Interviewer: The target is a bacterial pyridoxamine 5'-phosphate oxidase N-terminal domain-containing protein.

Target sequence: MTRAELLAFLRMHRLAVVSTVHGGAPQAAVVGIAVSDNLEIIFDTLTTSRKYQNLRADPHAALAIGWDAEQTAQVEGVADFPSGAEHAACKQVYFAAWPDGPTRETWPNIGYVRIRPNWARLSDFGAMPARIEEMTLP

Starting nanobody, numbered sequentially along the chain: QVQLVESGGGLVQAGGSLRLSCAASGSTSFLDFTGWYRQAPGKERELVAAIVTVSGEEYYADSVKGRFTISRDNAKNTVYLQMNSLKPEDTAVYYCAAVSDGRLPIYWGQGTQVTVSS

Computed backbone of the complex, before any changes:
Amino acid sequence: MTRAELLAFLRMHRLAVVSTVHGGAPQAAVVGIAVSDNLEIIFDTLTTSRKYQNLRADPHAALAIGWDAEQTAQVEGVADFPSGAEHAACKQVYFAAWPDGPTRETWPNIGYVRIRPNWARLSDFGAMPARIEEMTLP
Amino acid sequence: QVQLVESGGGLVQAGGSLRLSCAASGSTSFLDFTGWYRQAPGKERELVAAIVTVSGEEYYADSVKGRFTISRDNAKNTVYLQMNSLKPEDTAVYYCAAVSDGRLPIYWGQGTQVTVSS
Repeated sequence: MTRAELLAFLRMHRLAVVSTVHGGAPQAAVVGIAVSDNLEIIFDTLTTSRKYQNLRADPHAALAIGWDAEQTAQVEGVADFPSGAEHAACKQVYFAAWPDGPTRETWPNIGYVRIRPNWARLSDFGAMPARIEEMTLP
Repeated sequence: QVQLVESGGGLVQAGGSLRLSCAASGSTSFLDFTGWYRQAPGKERELVAAIVTVSGEEYYADSVKGRFTISRDNAKNTVYLQMNSLKPEDTAVYYCAAVSDGRLPIYWGQGTQVTVSS
């Protein structure tokens, strides 16, 4: 699997399940995602949400992306919260994927999370035999 | 399930005041904020004011700061928008909206017309 193949698969999907940690326990939520050319995964959420607070305390995250057609991606990575020029760049990526992004930007307590992947798996159970491809990212 | 019903719209002269009400039926404790949007003809809906469910923090669009006040009465499950010093550019359909985090649907009211004559 190449980086380009992973990027193409992730960009075919608009939703992800993000898993976060609270006091050692997992929690999950559905988020709308956008993926940069550098495979960074960006979503918006309210800064008062459990997922946002969890990632502020422990930035480790796992995502499941895509679950149709017997194919799925699993991504593990580390969250950060861009500021300045990086914040603007992340918003541009998010708005390109989500046309209502500029409207949502006016919501009280809106924030943006960037997941920087360090590991991914693409699974295709429709193939014979099943294909499972992994990669470590930078 | 949440249903939102707006009232209090109407015709008013510039410089006048109106108070909009948004009565909610059902539990609102799961919402992150309740707010007012407006839509003028040919324009996109814009958020005008919001009140955060947990903290009660108030947010206002720059165009209405100092003129509009959002408030709520938890006993009546109702959110209000007091609109003072109204201008012709405030003319729009005003919608109550209830919002939860993520990509969940926004709950919308039916809208109430506000018309400000010069």

Designer: All structures and binding effects here are model predictions, and experiments might disagree.

Interviewer: Is the I106T variant, in CDR3, a stronger or weaker binder than the starting design?

Designer: Weaker, by prediction. Isoleucine rests against the target's W107, while the smaller, more polar threonine only grazes it, probably giving up hydrophobic contact.

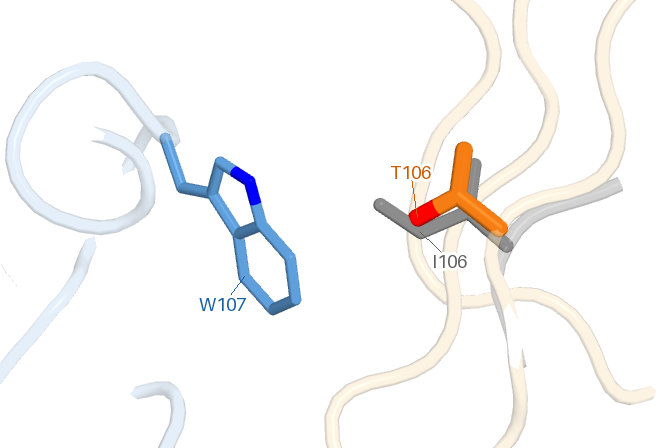
I106T beside target W107, with the old side chain gray, the new one orange and target residues blue. These views use one predicted model apiece and draw its polar contacts as dashes; the description keeps to bonds found in a majority of the models.

Interviewer: Would F33L, in CDR1, tighten or loosen the grip?

Designer: Loosen it, in the model. Both side chains lie against the target's W107 and P108, but a flat aromatic ring may fit those rings better. The starting design remains the template.

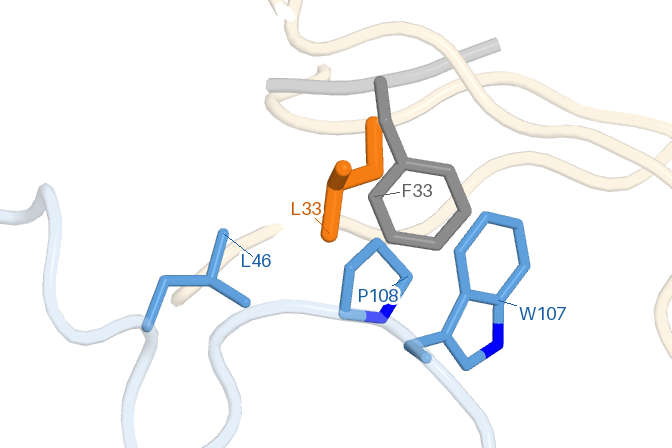
F33L with target L46, W107 and P108.

Interviewer: True or false: D101F, in CDR3, strengthens binding.

Designer: False; predicted binding gets much weaker. The aspartate nestles against the target's T45 and L46, hydrogen-bonds to T45 and the L46 backbone, and forms a salt bridge with K51. Phenylalanine can make none of those bonds, and no reliable pose emerges.

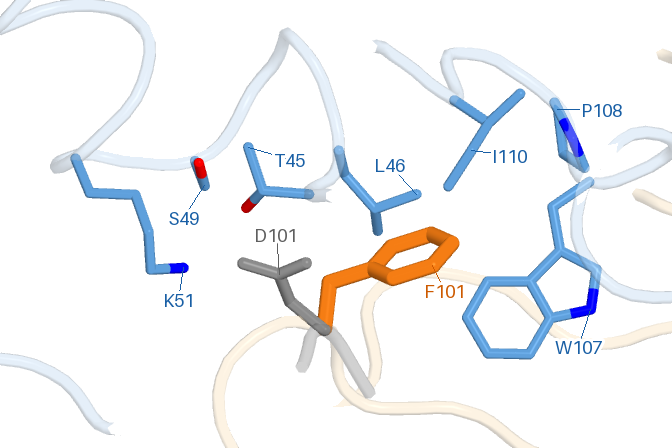
D101F laid onto the template's pose, near target T45, L46 and K51.

Interviewer: Would D101L with R103G, both in CDR3, make the binder better?

Designer: Probably not; it looks far worse, again without a dependable pose. Besides the aspartate's bonds, it gives up an arginine that lies against the target's L15, G32, W98 and R104 and bonds to its Y94 and D100. Either loss could matter.

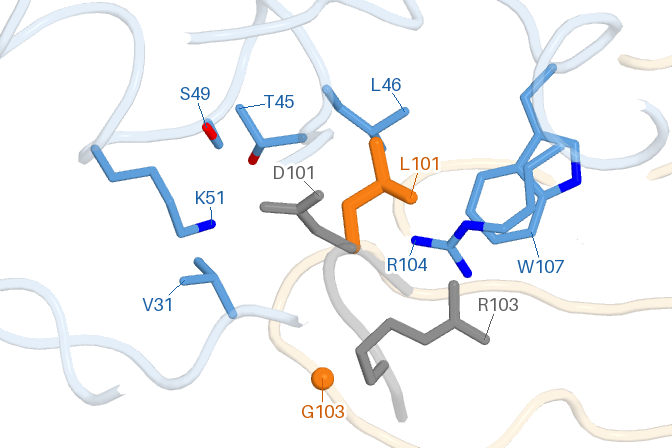
D101L and R103G laid onto the template's pose, near target T45, K51 and R104.

Interviewer: Is the variant with L104H and P105R, also in CDR3, stronger or weaker?

Designer: Stronger, as modelled, and it becomes the template. Neither old residue has a lasting contact, nor does the new arginine. The histidine, though, settles against the target's L15, G32, W98 and R104, hydrogen-bonding to R104. The pose shifts: binder R103 leaves target L15, and framework residues Y37 and W108 reach target T103. A polar ring plausibly suits this partly polar patch, but the two substitutions can't be separated.

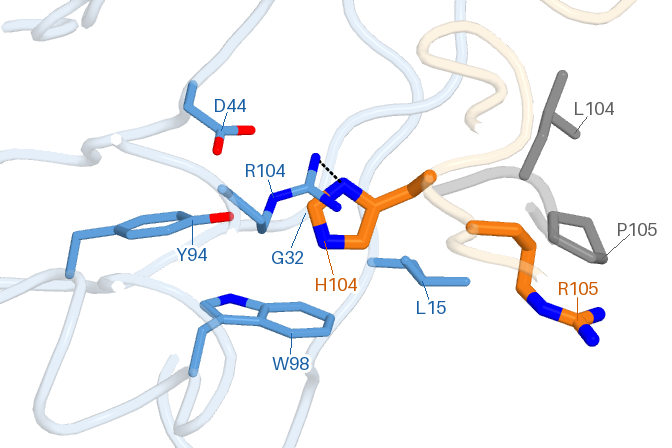
L104H and P105R with target L15, G32, W98 and R104.

Interviewer: On this template, would F33L tighten or loosen the grip?

Designer: It is predicted to loosen it. Leucine keeps the target's W107 but trades P108 for L46. Binder H104 gains a hydrogen bond to target Y94, yet that apparently doesn't make up for the missing ring.

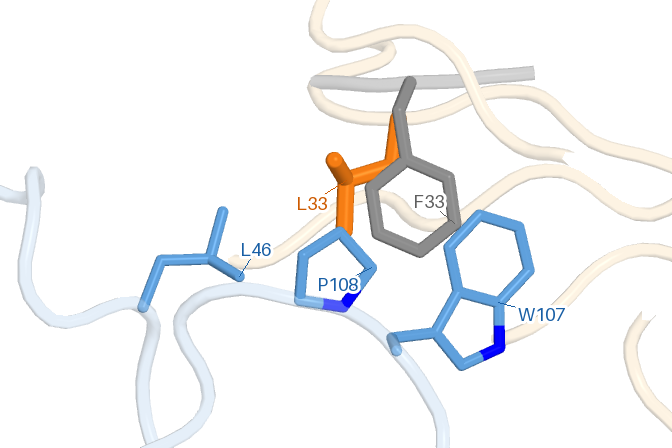
F33L near target L46, W107 and P108.

Interviewer: True or false: D101P strengthens binding.

Designer: False; computed binding falls sharply, and the pose is uncertain. Proline removes a like charge near the target's D44, but it cannot replace the bonds to T45, L46 and K51, and may distort the loop.

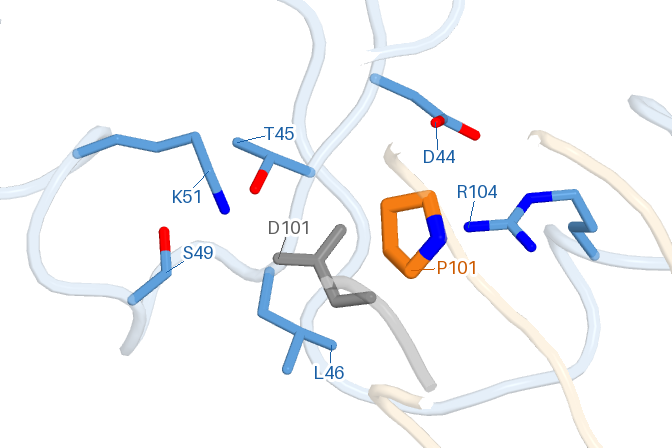
D101P with target D44, T45, L46 and K51.

Interviewer: Would H104Y make the binder better?

Designer: Probably not; it looks worse. Tyrosine keeps the target's G32, W98 and R104, swaps L15 for V31 and adds a hydrogen bond to Y94. The contacts don't explain the drop, though the larger ring may fit less comfortably.

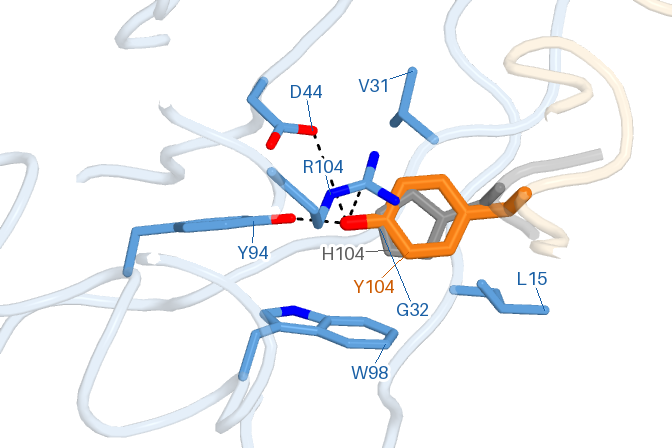
H104Y among target L15, V31, Y94, W98 and R104.

Interviewer: Take V52G in CDR2, with V99L and G102D in CDR3. Stronger or weaker?

Designer: Stronger in the prediction, so all three enter the template. Position 52 has no persistent contact before or after. Leucine, like valine, sits against the target's W107, which framework residues Y37 and L47 now also press on, while binder F33 gains target L46. The new aspartate just brushes target K51. Fuller packing and a complementary charge may both help, but no substitution is isolated.

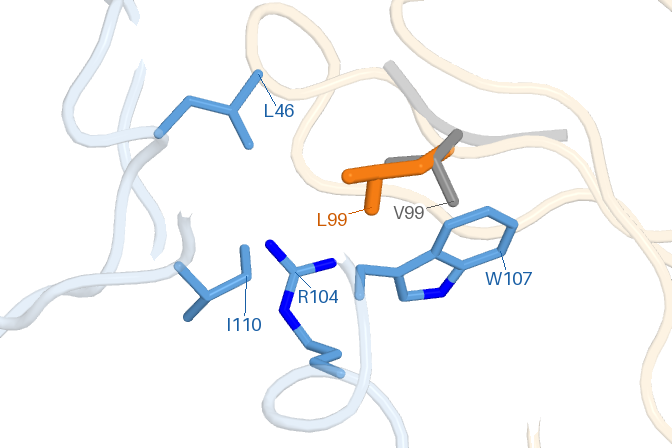
V99L with target L46, W107 and I110.

Interviewer: Would G35A, Y59D and A97S, one in each CDR, tighten or loosen the grip?

Designer: Loosen it greatly, the model says. Alanine 35 makes fuller contact with the target's W107, and serine 97 stays against it. Aspartate 59 keeps target P108 but loses tyrosine's hydrogen bond to N109, which binder E57 picks up. Binder L47 and A50 lose W107, so the hydrophobic seat around that ring may be disturbed.

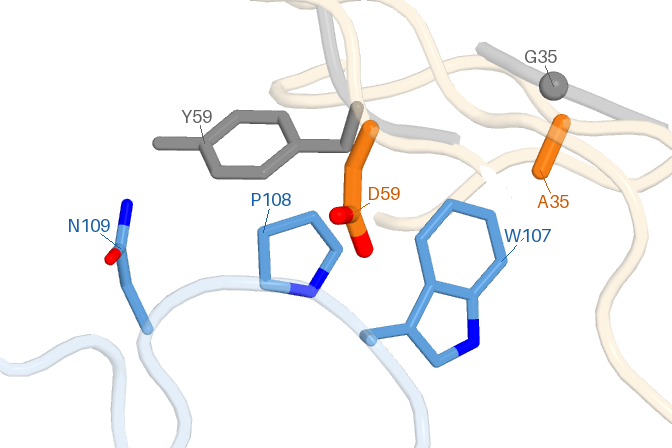
Y59D and G35A with target W107, P108 and N109.

Interviewer: True or false: F33Y, Y59F and L99Q together strengthen binding.

Designer: False; modelled binding gets weaker. The hydrogen bond to the target's N109 moves from binder position 59 to 33, and the packing partners stay the same. Polar glutamine may suit target W107 less well than leucine, though any of the three could be responsible.

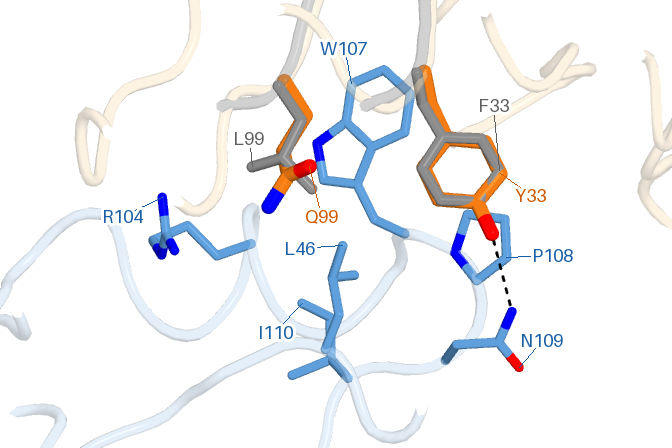
F33Y and L99Q with target L46, W107, P108 and N109.

Interviewer: Would I106T make the present template better?

Designer: Probably, yes, and it is carried forward. Isoleucine here touches the target's R104 and W107. Threonine keeps only W107, but binder D102 now forms a salt bridge with target K51. Perhaps the smaller side chain lets the loop settle. The same substitution looked worse in the starting design, which had no D102, so context matters.

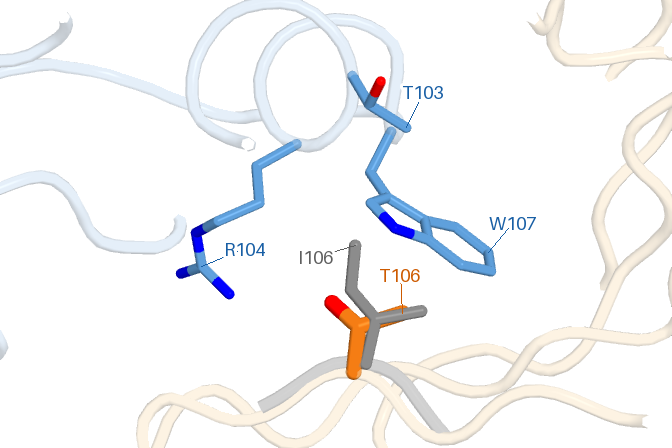
I106T with target T103, R104 and W107.

Interviewer: Is the variant with T34V in CDR1, Y59D and D101T stronger or weaker?

Designer: Much weaker, by prediction. Position 34 still only skims the target's W107, and 59 still meets P108. Threonine 101 touches target L46 but loses the aspartate's hydrogen bonds and salt bridge, the likeliest cause. Binder Y37 also lets go of target T103.

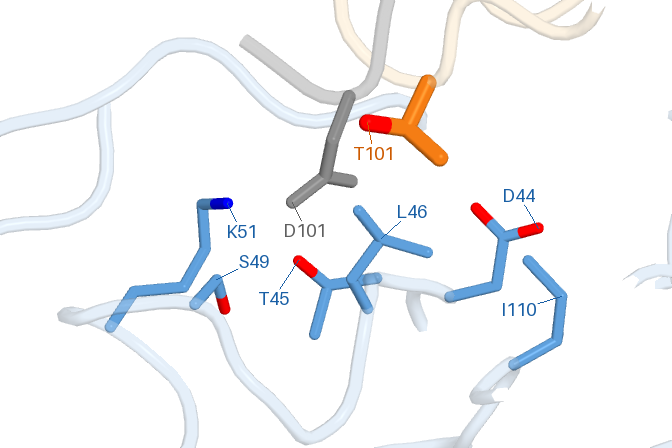
D101T with target T45, L46 and K51.

Interviewer: Would D32E in CDR1, A50F in CDR2 and L99M tighten or loosen the grip?

Designer: Loosen it considerably, in the model. Positions 32 and 50 keep their partners, and methionine reaches the target's L46 and I110 as well as W107. But binder L47 and A97 lose W107, and F33 loses L46. Three larger side chains may be crowding out their neighbors.

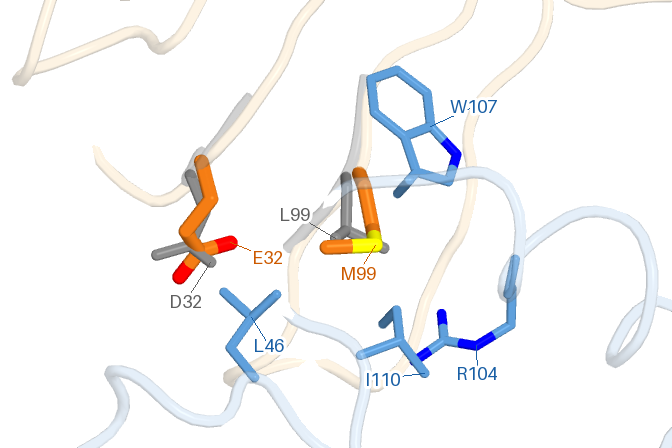
L99M and D32E with target L46, W107 and I110.

Interviewer: True or false: D32G with D101E strengthens binding.

Designer: False; expected binding is far weaker. Glutamate keeps the bonds to the target's T45, L46 and K51, but glycine 32 hardly reaches L46, and binder D102 loses its salt bridge to K51. The longer acid may displace the loop, or the lost packing may be the cost.

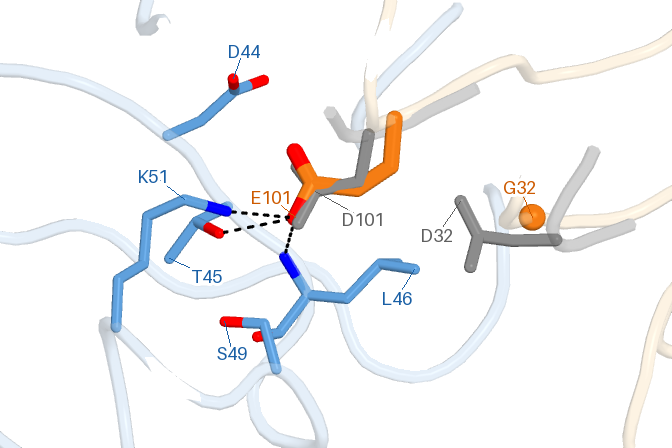
D101E and D32G with target T45, L46 and K51.

Interviewer: Would E57K, in CDR2, make the binder better?

Designer: Probably not; it looks unchanged, and the template keeps E57. Neither side chain holds a contact with the target, which is presumably why reversing the charge matters little.

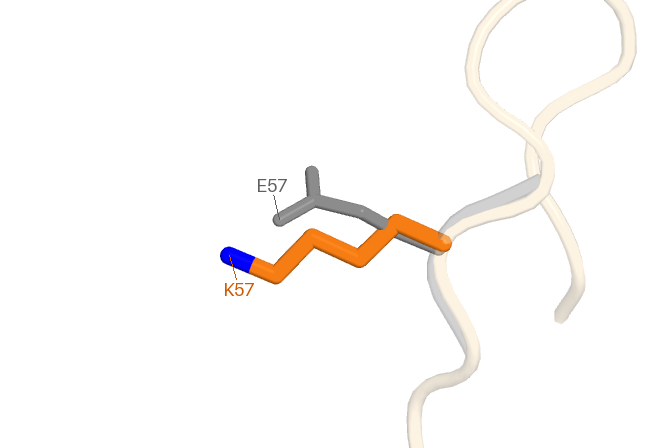
E57K, with no target residue close enough to draw.

Interviewer: Is the variant with L99W and D101A stronger or weaker?

Designer: Far weaker as computed, with no trustworthy pose. Alanine cannot make the aspartate's polar bonds, and tryptophan may be too bulky where leucine meets the target's W107.

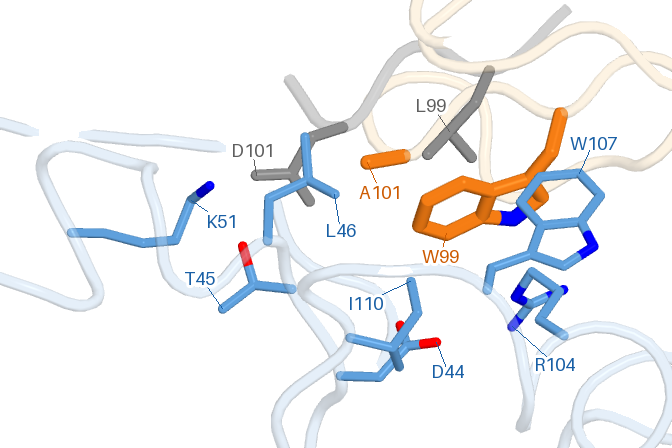
L99W and D101A laid against target T45, K51 and W107.

Interviewer: Would A97R, at the base of CDR3, tighten or loosen the grip?

Designer: It is predicted to loosen it a great deal. Alanine simply touches the target's W107. Arginine keeps that contact and adds a salt bridge with target D100 and hydrogen bonds to T103. Those gains don't explain the result; burying a long, charged side chain may cost more than they return.

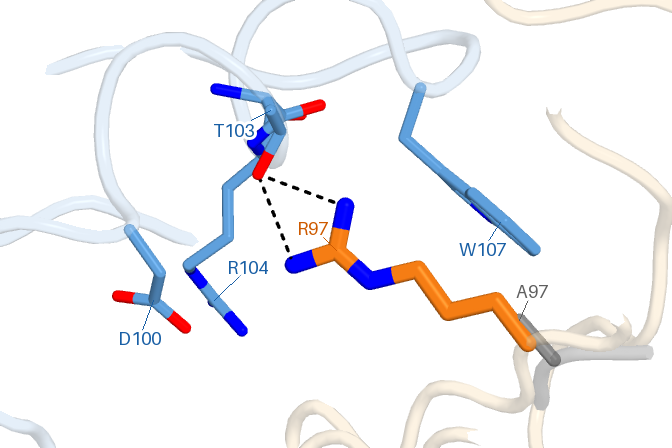
A97R with target D100, T103 and W107.

Interviewer: Which design is best overall?

Designer: The template carrying V52G, V99L, G102D, L104H, P105R and I106T. It is predicted to bind far better than the start, with a confidently modelled interface.

Its sequence: QVQLVESGGGLVQAGGSLRLSCAASGSTSFLDFTGWYRQAPGKERELVAAIGTVSGEEYYADSVKGRFTISRDNAKNTVYLQMNSLKPEDTAVYYCAALSDDRHRTYWGQGTQVTVSS

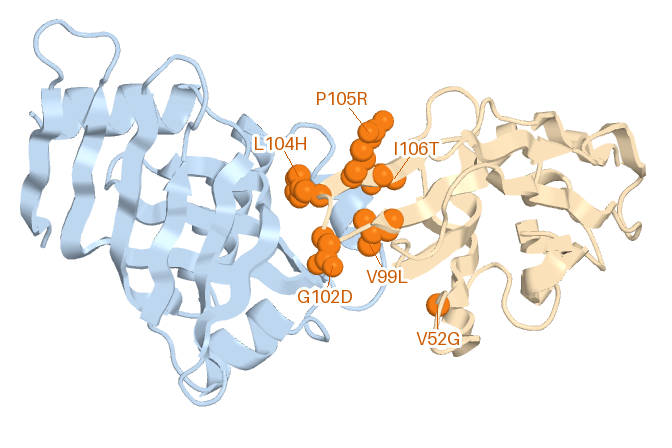
The whole final complex, target pale blue and binder pale orange, with side chains that differ from the start as orange spheres.

Interviewer: What does this target want from a binder?

Designer: The predictions favor aspartate at binder position 101, bonded to the target's T45, L46 and K51, with D102 also pairing with K51. Every variant replacing D101 fares far worse, although only phenylalanine and proline appear alone.

They also favor a close, mostly hydrophobic seat for the target's W107 and P108. It is built from the binder's aromatic F33, Y37 and Y59, aliphatic L47 and L99, and small A50 and A97, with threonine at 106 once the rest of CDR3 has changed. At binder position 104, histidine is preferred over tyrosine against the target's G32, W98 and R104.

They disfavor losing the ring at binder position 33, putting arginine at 97, and enlarging several side chains at the interface at once. Extra hydrogen bonds alone do not assure a better prediction.